The target is a bacterial MORN repeat variant, and the chain shown may be only one domain of it. The binder is a 66-residue helical miniprotein.

Target sequence: MKALLFFSCYLMVATLVTSDGGNITNEKISLEGVWELQNQQMYEDGTVSEIMENENGYRQVKMYSKGKVMWTRNDPSDSNEWFGYGTYTIKNGMLEERLEYASGPMMKVVDTTQVFRFELVMEKKAYQQIQLDDDGNRFHGESYTRVE

Starting binder sequence: MSRRKYYTEIRKKLIKLGWRYRRAGKNLDDFWELAFFFLAAMNKGSDDELDFLIDLLDFLLEEVDQ

Backbone model:
């Protein structure tokens, strides 16, 4: 998993040709589909300082389709419900998600704009979304692998 | 420290604290009750109040590691 973090700085949105089952396919690099969260990271001084693994049934799934995004969390240790729905765009390697509605607890976490911006690091079957502070420094990331 | 830097710092510490609670087997409902307090307070706090919130979070992070 640490190798995916080393790729994060160099990968922009790109068209990728892959070989699955011995055939070459023309597969575009795209967020379209279903993704499962693999882990999260804290950054200190530009480097990963801590990796938070999913434990005790913690799961989060994100779905992207035609400019729409939705996500749900399963966390058996937490009685709060976590989900959101909205729109997304990708510009210059940045993912922007605008939340249209979400669970009550999630609405308490968002700021008034309900807009989230991430540095986006994409591969064909994995992506990372990284929150940046106001100086453009990384502070928190989420790594996903493609389900579909 | 600018307002936005305060907000980033508080959110960063809250993320860490939430995962500390989870790893310690503590009740996440207790964490979220606390976290919602910090999130609401930081939206209205003066710089001195934001400094206090950060100090309090540092204390809570040290306490959960015991």
């Amino acid at each position: 998993m640490k190798a995916l973090l080393f790729f994060s700085c160099y990968l922009m949105v790109a068209t990728l040709v892959t070989s699955d089952g011995g055939n070459i396919t023309n597969e575009k690099i795209s967020l379209e589909g279903v993704w499962e969260l693999q882990n999260q990271q804290m950054y200190e001084d530009g480097t990963v300082s801590e990796i938070m693994e999913n434990e005790n049934g913690y799961r989060q799934v994100k779905m992207y389709s035609k400019g729409k995004v939705m996500w749900t969390r399963n966390d058996p240790s937490d009685s709060n419900e976590w989900f959101g729905y909205g729109t997304y765009t990708i510009k210059n390697g940045m993912l922007e998600e605008r939340l249209e509605y979400a669970s009550g607890p999630m609405m308490k976490v968002v700021d008034t704009t309900q807009v989230f911006r991430f540095e986006l690091v994409m591969e064909k079957k994995a992506y990372q979304q990284i929150q940046l502070d106001d100086d453009g420094n990384r502070f928190h990331g989420e790594s996903y692998t493609r389900v579909e | 420290m600018s307002r936005r830097k305060y907000y980033t710092e508080i959110r960063k510490k809250l993320i860490k604290l939430g995962w500390r609670y989870r790893r310690a087997g503590k009740n996440l409902d207790d964490f979220w009750e606390l976290a919602f307090f910090f999130l609401a307070a930081m939206n209205k706090g003066s710089d001195d109040e934001l400094d206090f919130l950060i100090d309090l979070l540092d204390f809570l992070l040290e306490e959960v590691d015991q």

The starting binder lays two helices on the target. Helix 1 is rich in Lys and Arg, and these pair with target acids: Arg4 with Asp134, Lys5 with Asp135, Lys12 and Lys16 with Glu44, Arg20 and Arg23 with Glu50, and Arg22 with Asp75. Between them, Ile15 and Trp19 cover Met42, Met52 and neighbouring residues. Helix 2 sets Leu28 and Asp29 against the target loop at Ser77 to Ser79, while Trp32, Phe36 and Leu39 lie on Trp82, Pro105 and Val109. Every structure and every verdict here comes from computer prediction; nothing has been measured.

Each round changes the parent sequence, meaning the best design so far. A change is kept only if the prediction improves.

Could Trp32Thr boost the affinity of the binder for the target? In the parent sequence, Trp32 on helix 2 hydrogen-bonds to the target's Asp78 and lies against its Trp82.

Result: No, it is predicted to weaken binding, and Trp32 stays. Thr32 only grazes Asn80 and Trp82, and the bond to Asp78 is gone. The likely reason is size: Thr is much smaller than Trp and has no aromatic ring to set against Trp82.

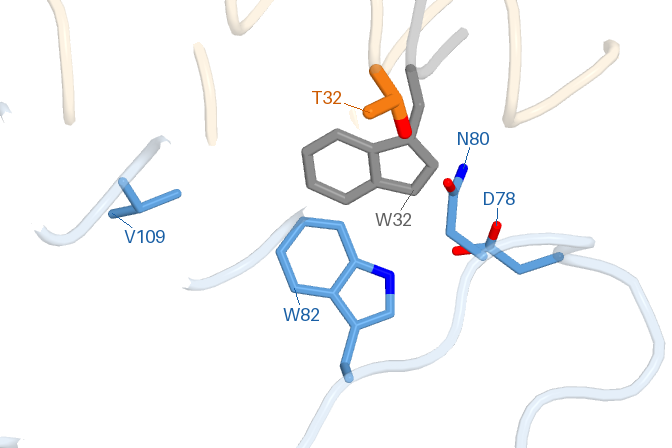
Trp32Thr, with the old side chain in gray, the new one in orange and the target's Asp78, Asn80, Trp82 and Val109 in blue. In every panel, a dashed line is a polar contact in that particular model; the text goes by what most predictions agree on, which may be fewer bonds.

Claim: the Asp29Val variant and the parent sequence bind the target about equally. True or false? Asp29, near the start of helix 2, hydrogen-bonds to both the side chain and the backbone of the target's Ser79, though it also sits close to the like-charged Asp78.

Result: False; the variant is predicted to bind worse, and Asp29 stays. Val29 still touches Ser79 but makes neither hydrogen bond. Val has no polar side-chain group, so losing those bonds probably costs more than is gained by removing a negative charge from beside Asp78.

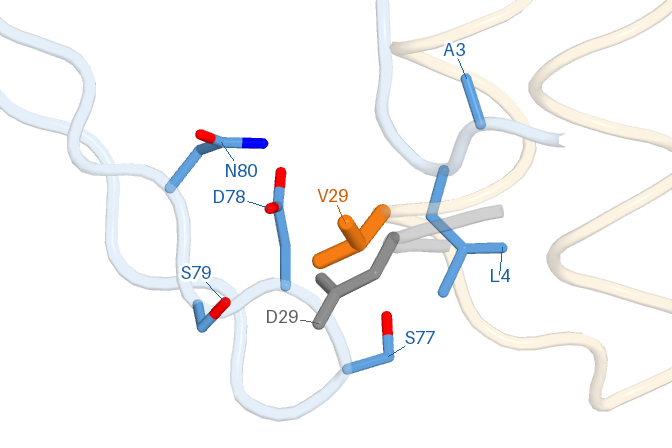
Asp29Val, with the target's Ala3, Leu4, Ser77, Asp78, Ser79 and Asn80.

Would the Arg11Ala, Trp19Thr variant bind the target weaker than the parent sequence, or stronger? Both residues are on helix 1. Arg11 makes only slight contact with the target's Val109, whereas Trp19 covers Gln40, Met52, Glu53 and Tyr58.

Result: Weaker, most likely, and by a wide margin; neither change is kept. Thr19 keeps only Met52, Ala11 touches Phe7, and the whole binder shifts, with Phe36 losing Pro105. The lost surface at position 19 is a plausible cause, but the two changes came together and their effects can't be separated.

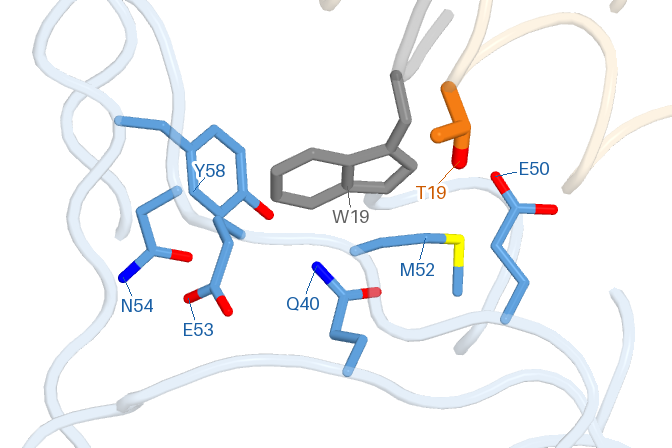
Trp19Thr, with the target's Gln40, Glu50, Met52, Glu53, Asn54 and Tyr58.

How is binding affected by Lys12Glu? Lys12, on helix 1, forms a salt bridge with the target's Glu44 and lies against Met42 and Phe139.

Result: Negatively, and strongly, according to the prediction; Lys12 stays. Glu12 keeps only Phe139, and the binder moves. Reversing the charge puts an acid where the partner is also an acid, so attraction would turn to repulsion.

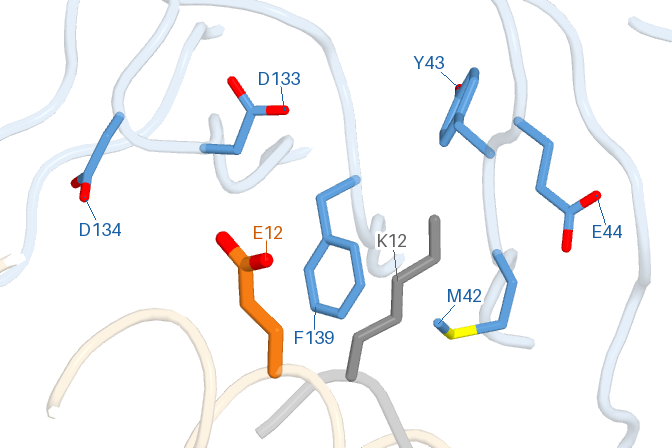
Lys12Glu, with the target's Met42, Tyr43, Glu44, Asp133, Asp134 and Phe139.

Gain, loss or no change from Arg22Met with Leu28Gln? Arg22, late in helix 1, pairs with the target's Asp75 and rests on Tyr58. Leu28, at the start of helix 2, sits on Ser77 and Asp78.

Result: Loss, by prediction, and both original residues stay. Met22 turns up against Leu5 and Phe6, Gln28 has only faint contact with Phe7 and Ser77, and Trp19 loses Gln40 and Tyr58 as the binder shifts. Met carries no charge to pair with Asp75, which may be part of the cost, though the pair leaves each share unknown.

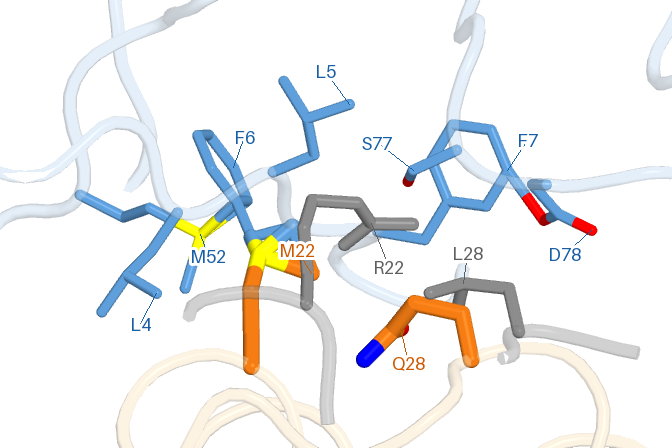
Arg22Met and Leu28Gln, with the target's Leu4, Leu5, Phe6, Phe7, Met52, Ser77 and Asp78.

When you have a moment, I would like to know how the Lys12Met, Trp32Tyr variant compares with the parent sequence in its affinity for the target. Lys12 has its salt bridge to the target's Glu44 and its contacts with Met42 and Phe139; Trp32 has its hydrogen bond to Asp78 and its place on Trp82.

Result: It is predicted to fall far short, so neither change is kept. Tyr32 holds on to both Asp78 and Trp82, while Met12 keeps only Phe139, and Asp29 loses its contacts with Ser79 as the binder moves. An uncharged Met can't replace the salt bridge, a likely contributor, but this round doesn't isolate it.

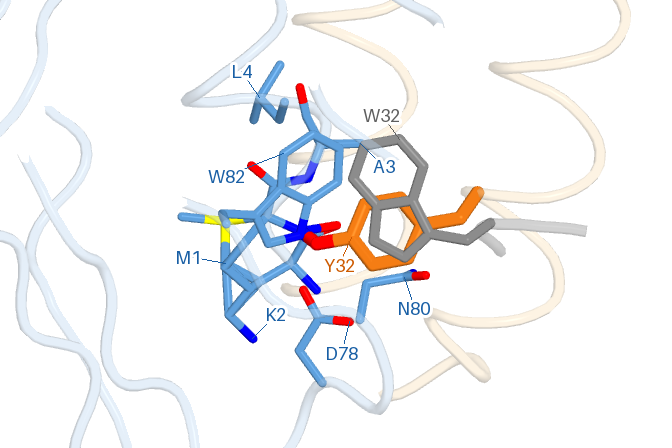
Trp32Tyr, with the target's Met1, Lys2, Ala3, Leu4, Asp78, Asn80 and Trp82.

Could Arg11Tyr with Ile15Leu boost the binder's affinity? Arg11 has little more than a slight touch on the target's Val109. Ile15, one turn further along helix 1, lies on Met42 and His140.

Result: No, binding is predicted to weaken, and the parent sequence stands. Yet Tyr11 gains many contacts, from Ser8 to Leu11 and with Phe139, and Leu15 keeps both of Ile15's. Phe36 does lose Pro105 as the binder shifts, but the contacts don't really explain the verdict; they show only that more contact need not mean a better prediction.

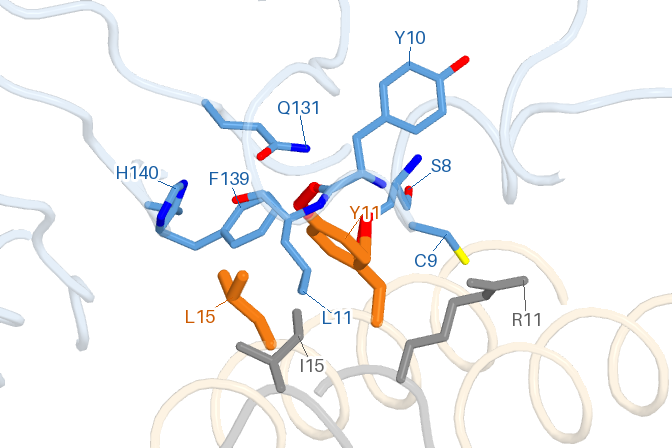
Arg11Tyr and Ile15Leu, with the target's Ser8, Cys9, Tyr10, Leu11, Gln131, Phe139 and His140.

Claim: the Leu28Thr, Phe36Asp variant and the parent sequence bind the target about equally. True or false? Leu28 covers the target's Ser77 and Asp78. Phe36, in the middle of helix 2, reaches Trp82, Pro105, Lys108 and Val109.

Result: False; the variant is predicted to bind far worse, and both changes are dropped. Thr28 forms several hydrogen bonds with Ser77, but Asp36 has almost nothing beyond a slight touch on Met1, and Leu39 loses Val109. A small charged side chain is a poor substitute for a large aromatic one on this greasy patch, which probably matters here, though the changes were made together.

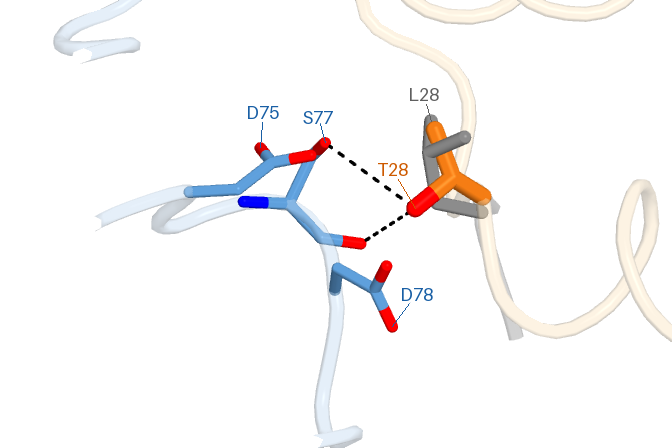
Leu28Thr, with the target's Asp75, Ser77 and Asp78.

Would the Trp19His variant bind the target weaker than the parent sequence, or stronger? Trp19 still spreads over the target's Gln40, Met52, Glu53 and Tyr58.

Result: Stronger, most likely, so His19 is carried forward into the parent sequence. His19 itself keeps only Met52. Elsewhere, as the binder shifts, Arg4 gains a salt bridge with Asp135 and Ile15 reaches Met52, while Arg23 loses its salt bridge with Glu50. The smaller ring may let the helix settle better, but the contacts alone don't prove it.

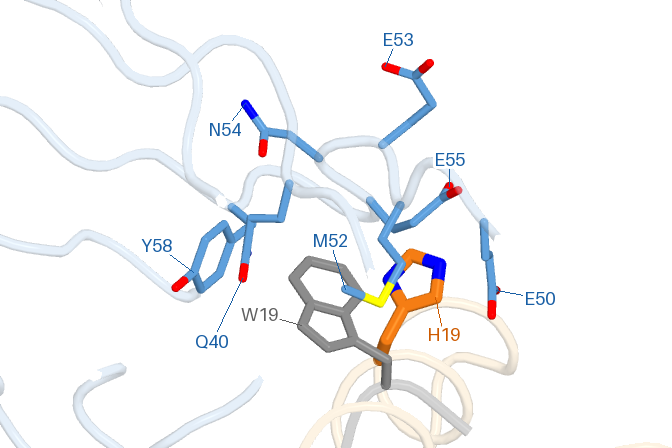
Trp19His, with the target's Gln40, Glu50, Met52, Glu53, Asn54, Glu55 and Tyr58.

How is binding affected by Arg20Pro with Glu33Asp? Arg20, on helix 1, forms a salt bridge with the target's Glu50. Glu33, on helix 2, has no steady contact with the target.

Result: Negatively, and strongly, in the prediction; the parent sequence keeps Arg20 and Glu33. Pro20 has no steady contact, and the salt bridge between Arg4 and Asp135 also disappears as the binder moves. Proline removes the charge and is a poor fit inside a helix, the likelier source of trouble, although Glu33Asp was not tested apart from it.

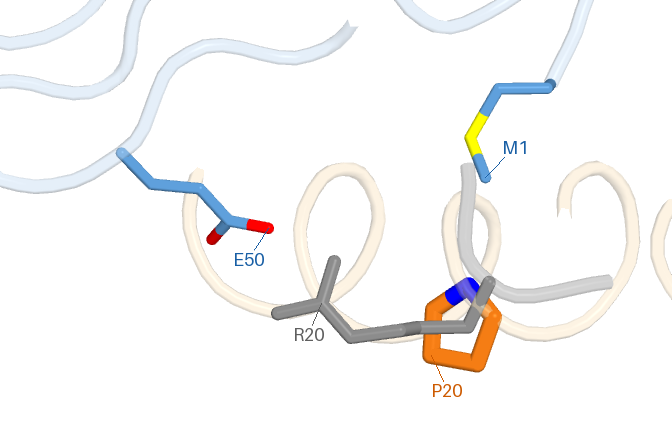
Arg20Pro, with the target's Met1 and Glu50.

Gain, loss or no change from Arg22Tyr? In the current parent sequence, Arg22 forms a salt bridge with the target's Asp75, lies against Glu55 and Tyr58, and hydrogen-bonds to Asn56 through its own backbone.

Result: Loss, and a large one by prediction; Arg22 stays. Tyr22 touches Met52 and Glu55 and hydrogen-bonds to the backbone of Glu55, but the links to Asp75 and Asn56 are gone and the binder shifts. Tyr has no positive charge to offer Asp75, which probably accounts for some of the loss.

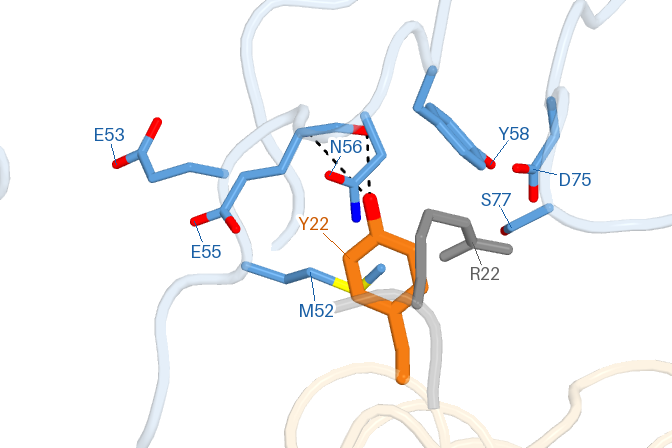
Arg22Tyr, with the target's Met52, Glu53, Glu55, Asn56, Tyr58, Asp75 and Ser77.

When you have a moment, I would like to know how the Arg11Ile, Ala35Gly variant compares with the parent sequence in its affinity for the target. Arg11 now lies against the target's Phe139, and Ala35, on helix 2, has no steady contact.

Result: It is predicted to outperform the parent sequence, and both changes are carried forward. Ile11 makes only light contact with Phe139 and Gly35 touches nothing steadily, but Trp32 and Leu39 both come to rest on Val109. Those neighbouring contacts may help; which change brings them about can't be told.

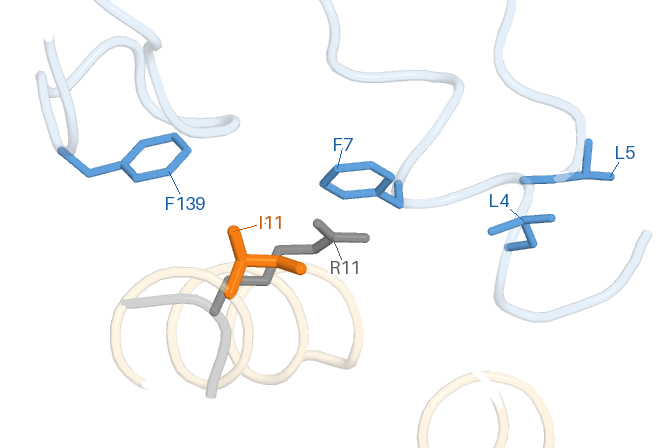
Arg11Ile, with the target's Leu4, Leu5, Phe7 and Phe139.

Could Leu28Thr, this time alone, boost the binder's affinity? Leu28 lies on the target's Ser77 and Asp78, and its backbone hydrogen-bonds to the backbone of Ser77.

Result: No, it is predicted to reduce binding, and Leu28 stays. Thr28 keeps all of those contacts and adds side-chain hydrogen bonds to Ser77 and Asp78, while Trp32 loses Val109 and Thr8 loses Asp133. The local contacts don't explain the drop; Thr's smaller greasy surface is one possible reason.

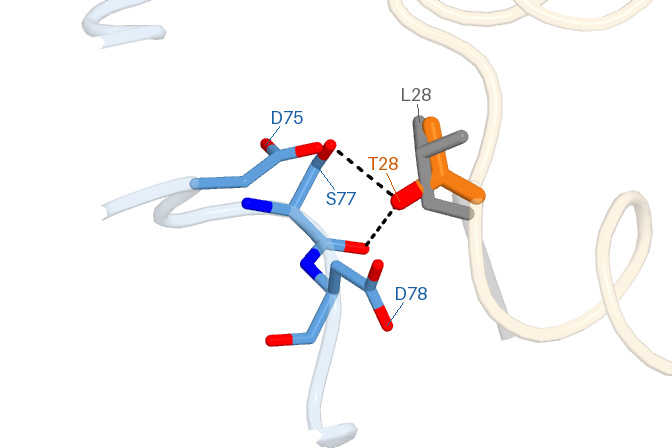
Leu28Thr, with the target's Asp75, Ser77 and Asp78.

Claim: the Arg4Gln, Leu39Arg variant and the parent sequence bind the target about equally. True or false? Arg4, near the start of helix 1, forms a salt bridge with the target's Asp134. Leu39, on helix 2, sits on Val109.

Result: True, about equally, by prediction; with no improvement, neither change is kept. Gln4 still touches Asp134 without the salt bridge, and Arg39 lies on Phe6 and Val109 and hydrogen-bonds to Val109's backbone. A lost charge pair and a new hydrogen bond may roughly offset each other.

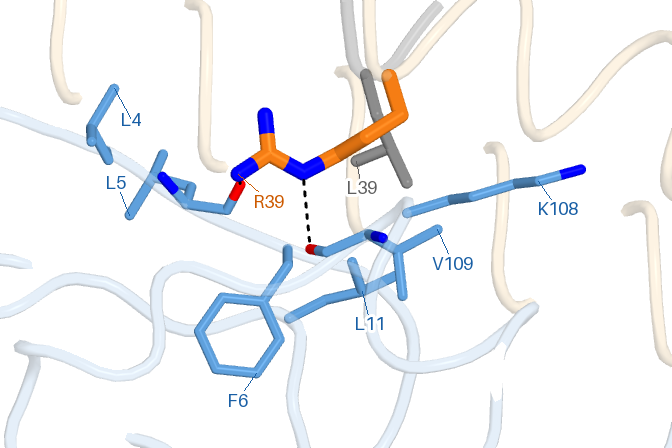
Leu39Arg, with the target's Leu4, Leu5, Phe6, Leu11, Lys108 and Val109.

Would the Tyr7Phe, Arg22Pro variant bind the target weaker than the parent sequence, or stronger? Tyr7, on helix 1, has no steady contact with the target. Arg22 has its salt bridge to Asp75, its backbone bond to Asn56, and its place on Glu55 and Tyr58.

Result: Weaker, most likely, and by a wide margin; both original residues stay. Pro22 only brushes Asn56 and Ser77, Phe7 still has no steady contact, and Leu28 loses its backbone bond to Ser77 as the binder shifts. Proline has neither Arg's charge nor a backbone NH to give, so it is the likelier cause, though not an isolated one.

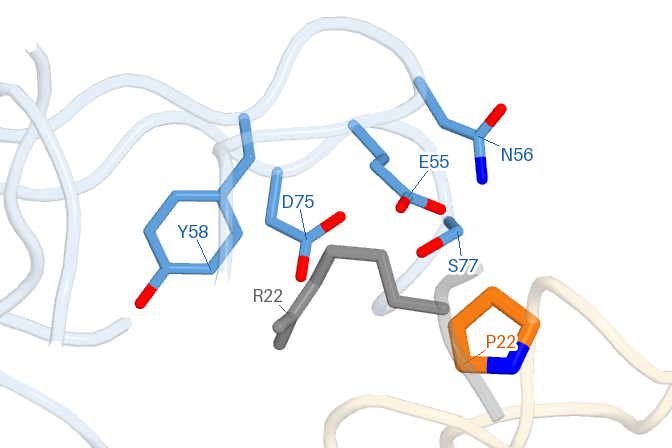
Arg22Pro, with the target's Glu55, Asn56, Tyr58, Asp75 and Ser77.

How is binding affected by Ile15Trp? Ile15 sits on the target's Met42, Met52 and His140, near the middle of helix 1.

Result: Negatively, and strongly, by prediction; Ile15 stays. Trp15 touches Phe6, Met42, Phe139 and His140, but Met52 is lost, as is Lys5's salt bridge with Asp135. Trp is far bulkier than Ile, so it may crowd this position despite its contacts.

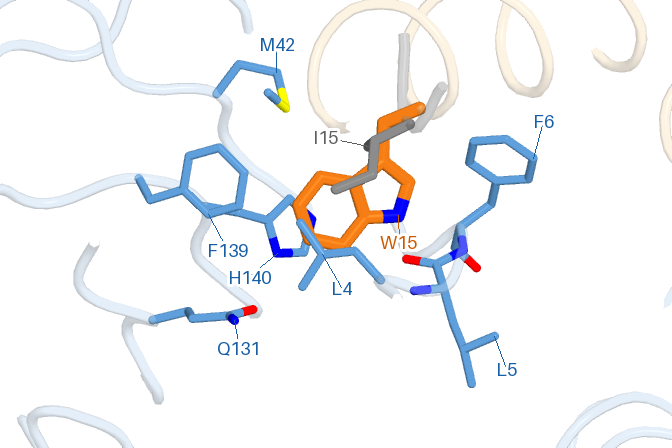
Ile15Trp, with the target's Leu4, Leu5, Phe6, Met42, Gln131, Phe139 and His140.

The best design by prediction is therefore the starting binder with Arg11Ile, Trp19His and Ala35Gly.

Final binder sequence: MSRRKYYTEIIKKLIKLGHRYRRAGKNLDDFWELGFFFLAAMNKGSDDELDFLIDLLDFLLEEVDQ

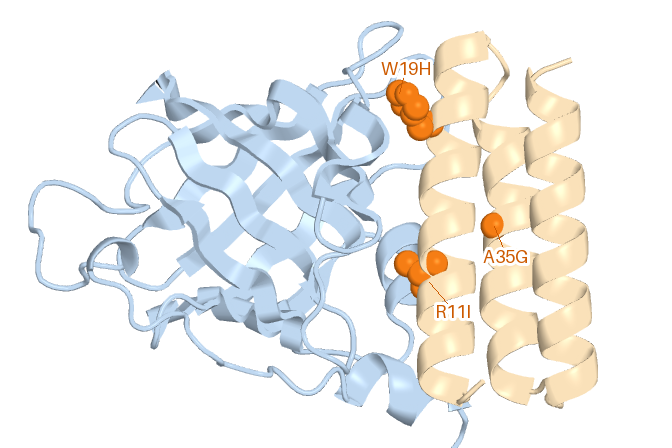
The whole final complex, with the target in pale blue, the binder in pale orange and the side chains that differ from the start as orange spheres.

What, then, does this target want from a binder? The predictions favor a positively charged helix 1 facing the target's acids. Lys12 should stay basic opposite Glu44: Glu fails badly there on its own, and Met fails in company with another change. Arg22 belongs beside Asp75; Tyr fails alone, and Met and Pro fail in pairs. Arg20 suits Glu50, and the one proline tried there, also in a pair, does badly. Arg4 looks less strict, since Gln is tolerated alongside Leu39Arg.

Between these charges, position 15 favors the medium-sized, greasy Ile over bulky Trp; Leu was tried only together with Tyr11. Position 19 favors His over Trp, while Thr fails in a pair. Position 11 accepts Ile, at least alongside Gly35.

On helix 2, the predictions favor Leu28 over Thr, Asp29 for its bonds to Ser79, and a large aromatic at position 32 over Thr. Phe36 suits the patch around Trp82 and Pro105, and Asp there fares badly in a pair. Position 39 seems to allow either Leu or Arg. The things to avoid are acids opposite Glu44, prolines within helix 1, and the assumption that more contacts always mean a better binder.